Shaping a nanobody against a MacB-like periplasmic core domain

The target is a MacB-like periplasmic core domain-containing protein from an Acidobacteriota bacterium, and the sequence used here may represent a single domain of it. The site consists mostly of loops, with some strand residues, and presents a mixture of prolines, tyrosines, acidic and amide side chains, and exposed backbone.

Target sequence: MVVKANAQVIPMSFRDMISAADTIVVAETIDSRSEWVNTGTSRAIVTRVTFRVTNTLKGLDRILMPLEFLGGTVGDTRQEVSGVPKFYLGDRAVLFVSGERTASPIVGRMQGLFPINTGPDGSEYVTLHDQRAFSTTDQIGAPILVSPVAIPTMSLAAFQDAITQLTQ

Starting binder, a 114-residue nanobody: QVQLVETGGGLVQPGGSLRLSCTASGFTFSIVQMTWYRQAPGKQRELVAVINPRGTRTNYTDSVRGRFTISRDNTKNMVYLQMNSLKPEDTAVYYCNVFVWPSWGQGTQVTVSS

In silico complex, binder last:
Amino acid sequence: MVVKANAQVIPMSFRDMISAADTIVVAETIDSRSEWVNTGTSRAIVTRVTFRVTNTLKGLDRILMPLEFLGGTVGDTRQEVSGVPKFYLGDRAVLFVSGERTASPIVGRMQGLFPINTGPDGSEYVTLHDQRAFSTTDQIGAPILVSPVAIPTMSLAAFQDAITQLTQ
Amino acid sequence: QVQLVETGGGLVQPGGSLRLSCTASGFTFSIVQMTWYRQAPGKQRELVAVINPRGTRTNYTDSVRGRFTISRDNTKNMVYLQMNSLKPEDTAVYYCNVFVWPSWGQGTQVTVSS
Repeated sequence: MVVKANAQVIPMSFRDMISAADTIVVAETIDSRSEWVNTGTSRAIVTRVTFRVTNTLKGLDRILMPLEFLGGTVGDTRQEVSGVPKFYLGDRAVLFVSGERTASPIVGRMQGLFPINTGPDGSEYVTLHDQRAFSTTDQIGAPILVSPVAIPTMSLAAFQDAITQLTQ
Repeated sequence: QVQLVETGGGLVQPGGSLRLSCTASGFTFSIVQMTWYRQAPGKQRELVAVINPRGTRTNYTDSVRGRFTISRDNTKNMVYLQMNSLKPEDTAVYYCNVFVWPSWGQGTQVTVSS
């Protein structure tokens, strides 16, 4: 099934994403495999991604977290689903995960995906899923601001602390 | 010590194309996010494009989306900016940098003029 472009995405605030998530983790992608599955009268491609969890900020504590995403590539066939994120081996991120059965378990389509990046000094920080910087959690879900110079960022440590404060 | 060297600028007519290159050294290139910025005379330096460490996620400022393409080659420690359909408003000194790093290279001048 092809999802039409231009579906309206409702921006989610930080608090809304925390509330919607059953599980929030710091994780690394360690495996990703696509395969055909039967869906009753037809077939669909799914991509099964295994994450290694390095920290659990909300929900059940676990070492490995398998998740399933609609779409992917098997042989010559590609199925692309709008709003379903892709993961590559070694990618690290903070993930907001819902237990509801959907095309993607990531809260808010892609909004609950916060990539982790490393600076040249070894420091770690997070960005929005589309690589935009933010420095405070109230910027999440707000209109995009173009940063002109050195970009203040949210450290991974500060982001984790902010989540923990709201899940206790 | 982080060093960044931008090349590939020049004079081009409106509608033309240029490919900018950036050579990076002094850090582990493959694990950092890389960025292109530009600064026109009398204006603040602005973000143009960003690319994640693996080269699989990119973003652009609205004024260049669809015309510019950022890419990287982690085996050569290079980041690139392919600029197509150039407009006079793209005239600026272009800089590459490591996302969140305060030190800058010399930049490379791009001039789009009839």

All structures and changes in binding described here are computed, not measured. Numbering is sequential along each chain and follows no antibody scheme. Each variant is built on and compared with the best design so far, called the reference.

In the starting model, the binder's CDR2 loop meets target K86, Y88, L89, D91, D130 and Q131. CDR1 lies along target T118 to P120 and also reaches Q131, while CDR3 covers P120, Y125, A133 and T153.

The first variant, F27L/V50T/N52I, is predicted to lose a great deal of affinity. In the reference, binder F27 rests on target P120, while binder V50 lies against target Q131 and binder N52 grazes it. The variant cannot be placed reliably on the target, and the loss cannot be assigned to any one replacement.

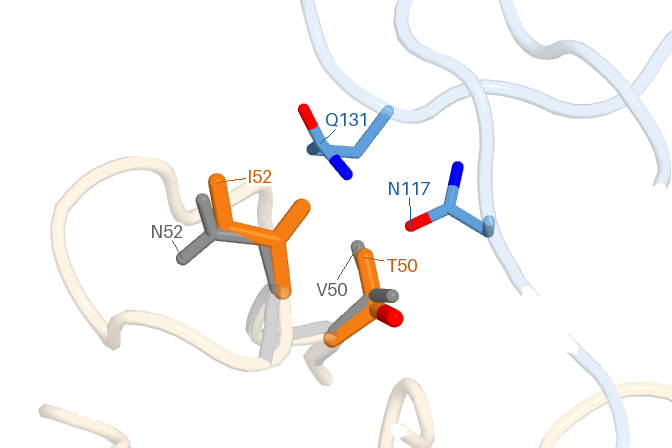
V50T/N52I laid onto the earlier design's pose, with old side chains in gray, new ones in orange, and target N117 and Q131 in blue. These views use one predicted model apiece and draw its polar contacts as dashes; the text goes by what most predictions agree on, which may be fewer bonds.

With R54A in place, the binder is predicted to underperform the reference. R54, in CDR2, forms a hydrogen bond to the backbone of target L89 and a salt bridge with target D91. No dependable complex emerges for the variant, but a methyl side chain can supply neither interaction, which plausibly explains the loss.

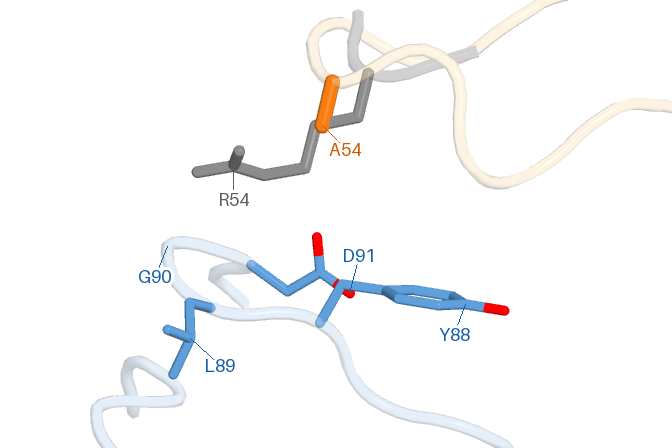
R54A beside target Y88, L89, G90 and D91.

Introducing F27S/F99Y gives a steep decline in predicted binding, and the binder's position becomes uncertain. Serine removes the ring that covered target P120, while tyrosine adds a hydroxyl to the CDR3 ring lying against target Y125 and A133. Lost nonpolar contact, crowding or both could be responsible.

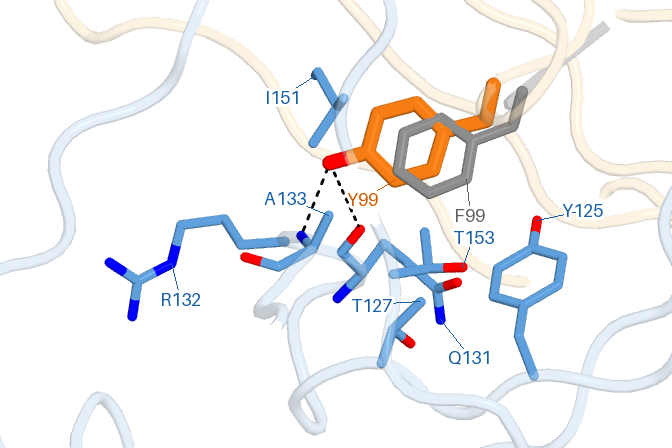
F99Y among target Y125, Q131 and A133.

Against the reference, F99Q raises predicted affinity and is carried forward. Glutamine gives up the ring's contact with target Y125, stays against A133 and adds a hydrogen bond to the backbone of Q131. This suggests that the spot rewards a side chain able to pair with exposed backbone. Elsewhere, binder R57 gains contact with target Y88, and binder V32 loses its packing against target G119.

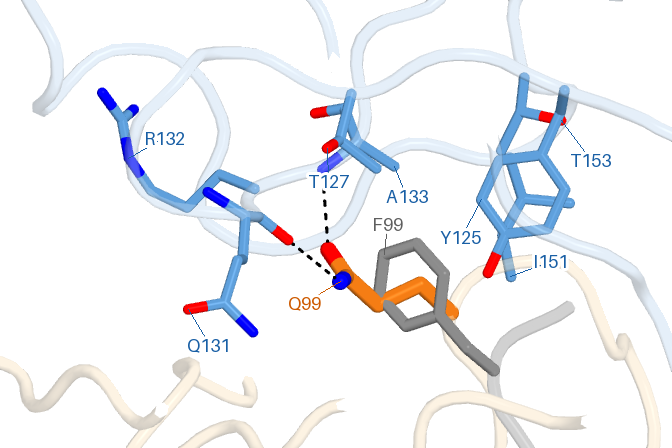
F99Q with target Y125, Q131, R132 and A133.

R54K is predicted to gain affinity and joins the reference. Lysine preserves the hydrogen bond to the backbone of target L89, although this model lacks arginine's contact with G90 and its salt bridge to D91. The positive charge is retained, but the contacts do not explain the improvement.

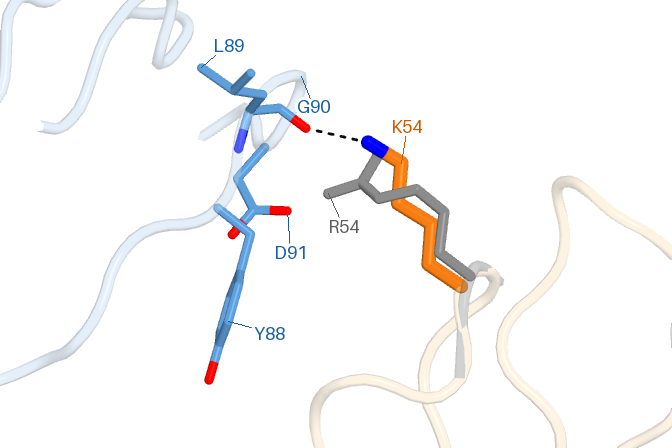
R54K next to target L89, G90 and D91.

With N59S in place, modelled binding falls short of the reference. This CDR2 position keeps its hydrogen bond to the backbone of target D130 and gains another to target Q131, but binder Q33 loses its own bond to Q131. The exchange may be an unfavorable one in this setting.

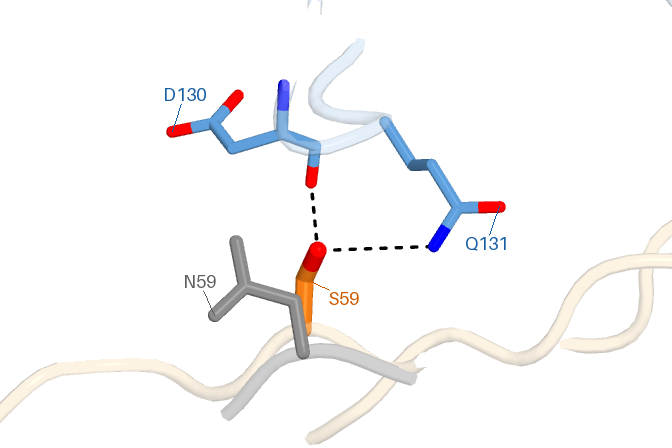
N59S near target D130 and Q131.

Introducing Q33K brings a large decline in predicted binding. Q33, in CDR1, touches target N117 and hydrogen-bonds to the backbone and side chain of target Q131; lysine instead bonds to N117 and merely leans on Q131. In CDR3, Q99 trades a bond to the backbone of target A133 for one to Y125, V100 meets target P120, and W101 leaves target P120 and D121. A charge may be costly to bury among these neutral groups.

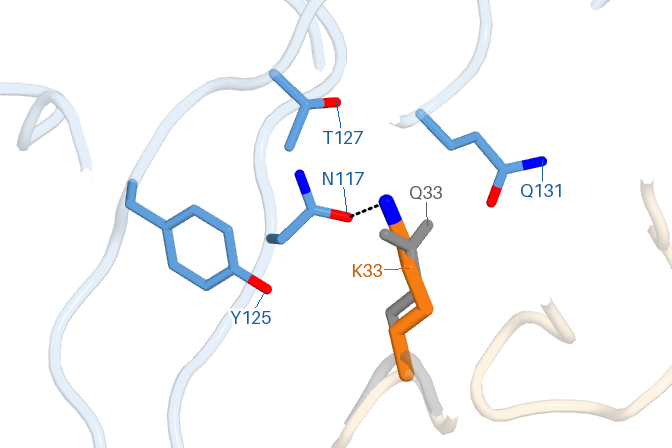
Q33K among target N117, Y125 and Q131.

Relative to the reference, V32W sharply lowers predicted affinity. The CDR1 valine only brushes target T118, G119 and P120, and the tryptophan variant yields no trustworthy arrangement. Whatever room exists beside this stretch is probably too small for an indole ring.

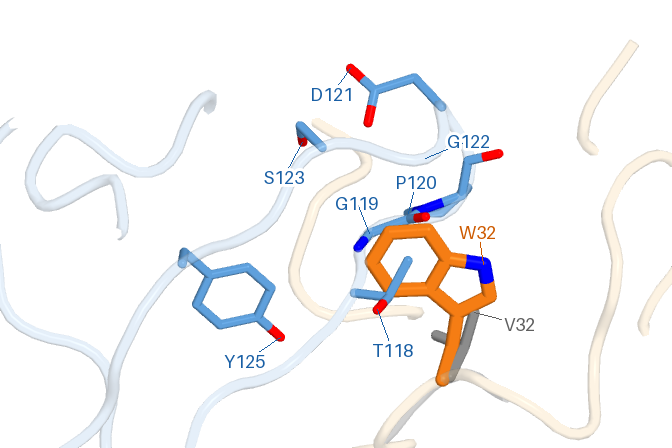
V32W laid onto the earlier design's pose beside target T118, G119 and P120.

For Q33L/Q99M, the prediction is a loss in affinity. Leucine still touches target Q131, and methionine lies against target Y125 and A133, but the glutamines' hydrogen bonds to Q131 and A133 disappear. Binder W101 also loses contact with target D121. Leaving polar target groups unpaired is a plausible cost, though neither replacement is tested alone.

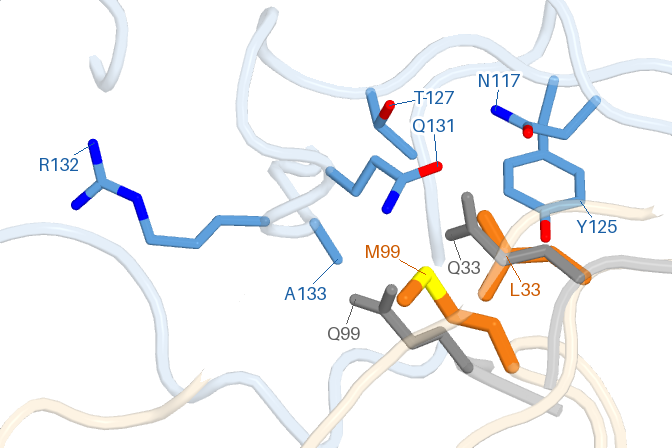
Q33L/Q99M with target N117, Y125, Q131 and A133.

With W101N in place, the binder is expected to bind less well than the reference. The CDR3 tryptophan covers target P120 and D121, whereas asparagine only skims target I151. Binder R57 and Q99 lose hydrogen bonds to target Q131, and binder Q33 parts from target N117. New contacts of binder Q99 with target Y125 and binder V100 with target P120 apparently do not compensate. An aromatic ring here may help seat the loop.

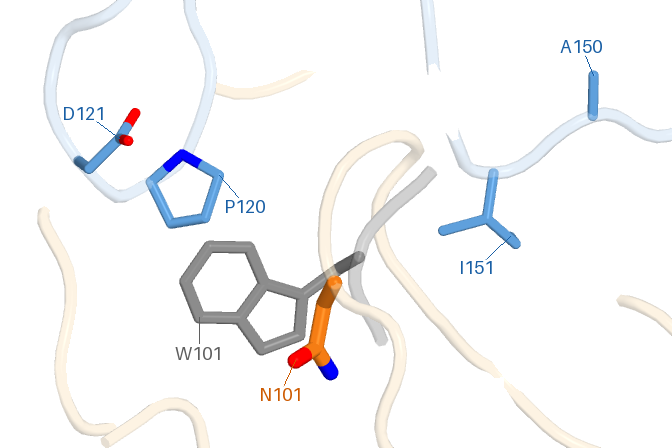
W101N near target P120, D121 and I151.

Introducing I31K/Q33V improves predicted binding, and the pair is kept. Binder position 31 hardly reaches target T118 before or after. V33 stays against target N117 but gives up the hydrogen bonds to Q131, which are evidently dispensable here. Binder N52 and R57 now press against target Q131, and binder K54 forms a salt bridge with target D91. In exchange, R57 loses its contact with target Y88 and its backbone bond to Q131, and binder Q99 loses its bond to target A133. The gain may come from this resettling of CDR2, but neither replacement can be credited alone.

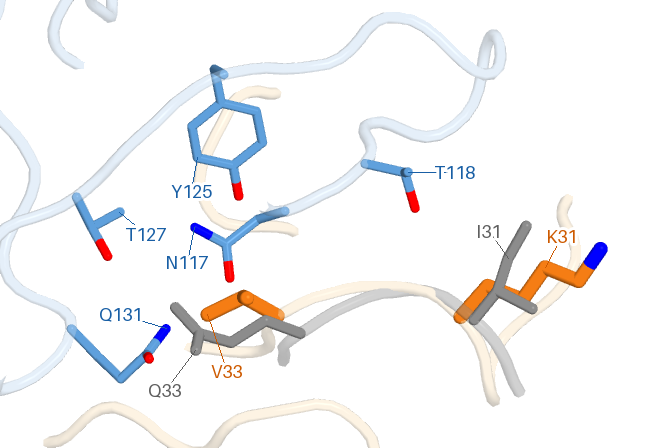
I31K/Q33V beside target N117, T118 and Q131.

Compared with the new reference, R57H/Q99F greatly lowers predicted affinity and leaves no credible model of the complex. Binder R57 bonds to the backbone of target K86, pairs with D91 and lies against Q131, while binder Q99 bonds to target Y125 and the Q131 backbone. Histidine is shorter and mostly uncharged, and phenylalanine lacks an amide, so both anchors are probably compromised.

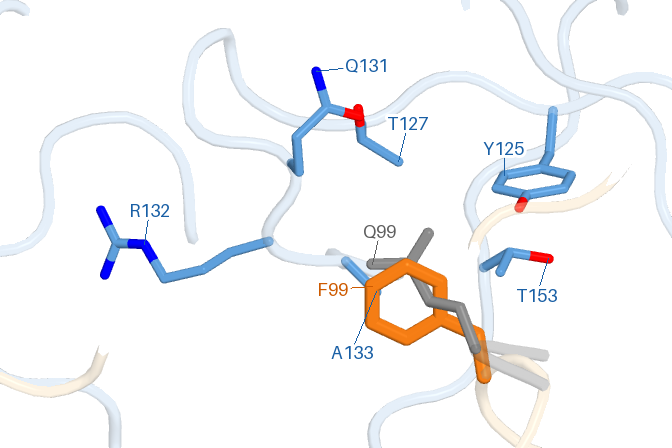
Q99F among target Y125, Q131 and A133.

N52D is predicted to cost much of the affinity. The CDR2 asparagine sits against target Q131, which aspartate scarcely touches. Since the side chains are almost the same size, the likely cause is chemical: a hydrogen-bond donor is lost, and a negative charge arrives with no evident partner.

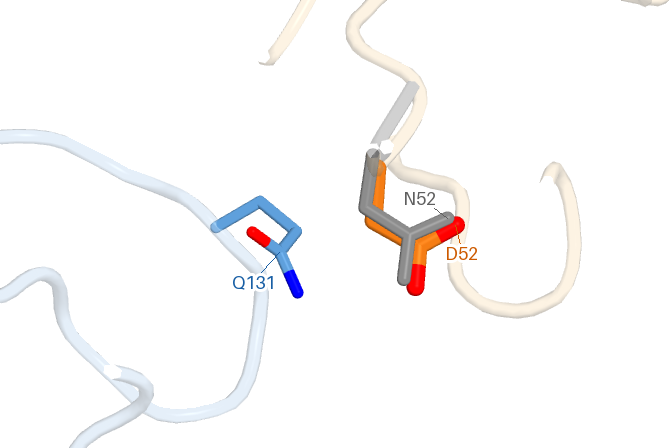
N52D beside target Q131.

With W101Y in place, the binder roughly matches the reference in predicted affinity, and tryptophan stays. Tyrosine makes only glancing contact with target P120 and A150, where tryptophan rested on P120. Close packing here therefore seems unnecessary, at least while the residue remains aromatic.

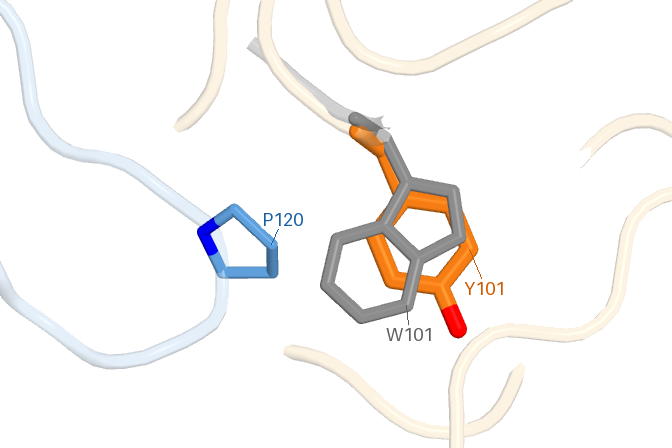
W101Y next to target P120.

Introducing V33I/N52F produces a severe decline in computed binding. The larger side chains still meet target N117 and Q131, respectively. However, binder K54 loses its bonds to target L89 and D91, and binder T56 leaves target Y88, which binder R57 now touches. The added bulk may lever the tip of CDR2 away from its partners.

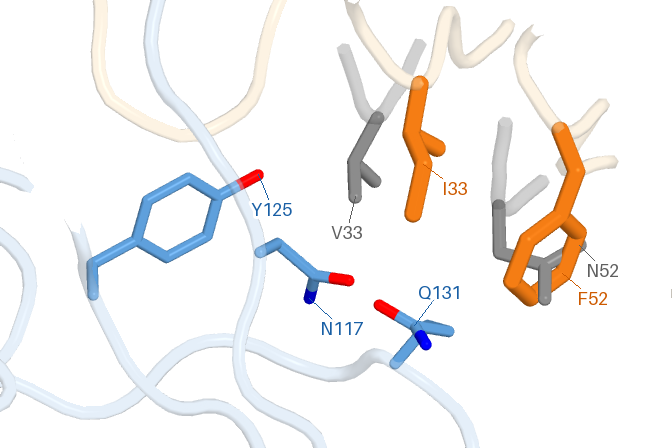
V33I/N52F with target N117, Y125 and Q131.

With the reference as the baseline, P53A/N59S/W101Y raises predicted affinity, and all three replacements are carried forward. Binder position 53, in CDR2, has no persistent target contact as either residue. S59 keeps the packing and backbone hydrogen bond at target D130 but loses the bond to its side chain, and Y101 only grazes target P120. These contacts do not account for the gain.

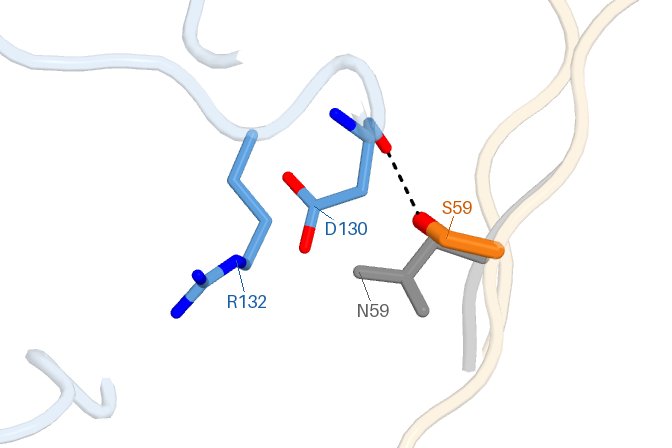
N59S beside target D130 and R132.

The reversal S59N is predicted to make no real difference, so serine stays. Either residue lies against target D130, serine bonding to its backbone and asparagine to its side chain. Because W101Y alone was also neutral, the preceding gain may involve P53A freeing the CDR2 backbone, although no variant isolates that replacement.

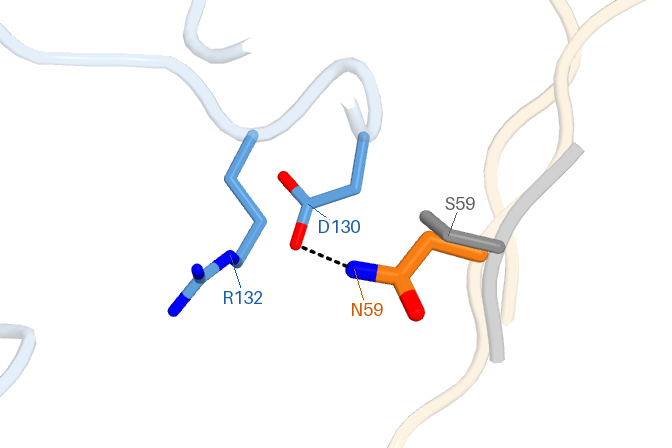
S59N beside target D130 and R132.

With V32I/V100S in place, the binder is predicted to outperform the reference and replaces it. Isoleucine keeps the contact with target G119 and extends to P120. In CDR3, serine exchanges valine's contacts with target P120, Y125 and T153 for a hydrogen bond to the backbone of I151. Modest extra packing and a new backbone partner could each help, but their contributions are not separated.

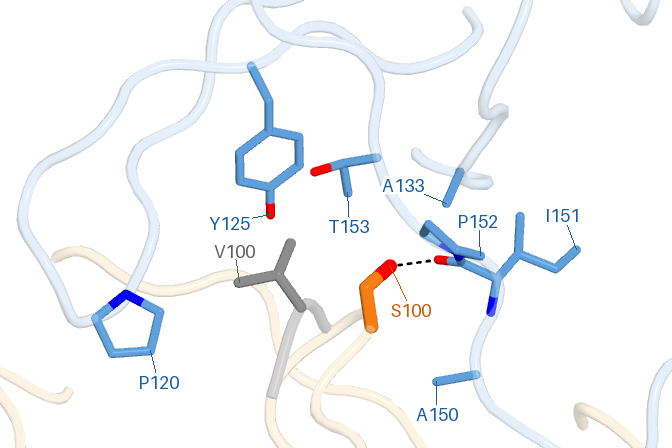
V100S among target P120, Y125, I151 and T153.

This last variant is the best design overall. It carries I31K/V32I/Q33V/P53A/R54K/N59S/F99Q/V100S/W101Y, has a confidently modelled interface, and is predicted to bind far better than the starting nanobody.

Final sequence: QVQLVETGGGLVQPGGSLRLSCTASGFTFSKIVMTWYRQAPGKQRELVAVINAKGTRTSYTDSVRGRFTISRDNTKNMVYLQMNSLKPEDTAVYYCNVQSYPSWGQGTQVTVSS

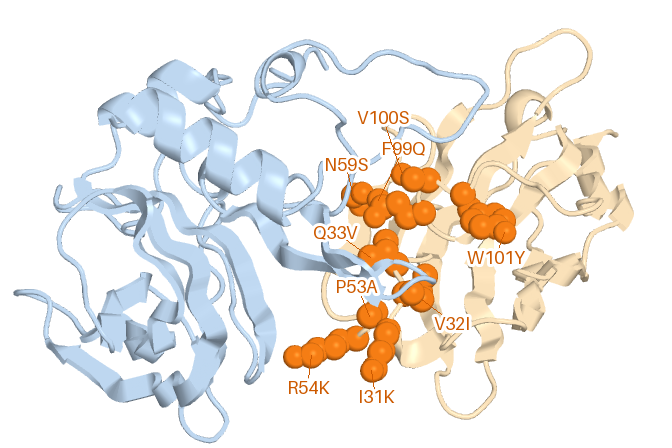
The whole final complex, with the target in pale blue, the binder in pale orange, and side chains that differ from the start as orange spheres.

Taken together, the predictions favor a binder that pairs polar side chains with the target's exposed backbone. In CDR2, they favor long, positive residues, K54 and R57, which reach the backbone of target L89 and K86 and share the acidic D91. In CDR3, they prefer glutamine to phenylalanine at 99, where it bonds to target Y125 and the Q131 backbone, and they accommodate serine at 100 against the backbone of target I151. Binder position 59 accepts serine or asparagine beside target D130 in the later designs, although serine fared worse earlier.

Around these anchors, the predictions favor compact, uncharged packing: binder I32, V2 and V98 against target P120, binder V33 against target N117, and binder V50 and N52 against target Q131. Tryptophan and tyrosine serve about equally at binder position 101. The single replacements they disfavor are tryptophan at 32, lysine at 33, aspartate at 52, alanine at 54 and asparagine at 101. On the less direct evidence of combined replacements, they also argue against giving up binder F27 or R57, making position 99 nonpolar, or enlarging positions 33 and 52 together.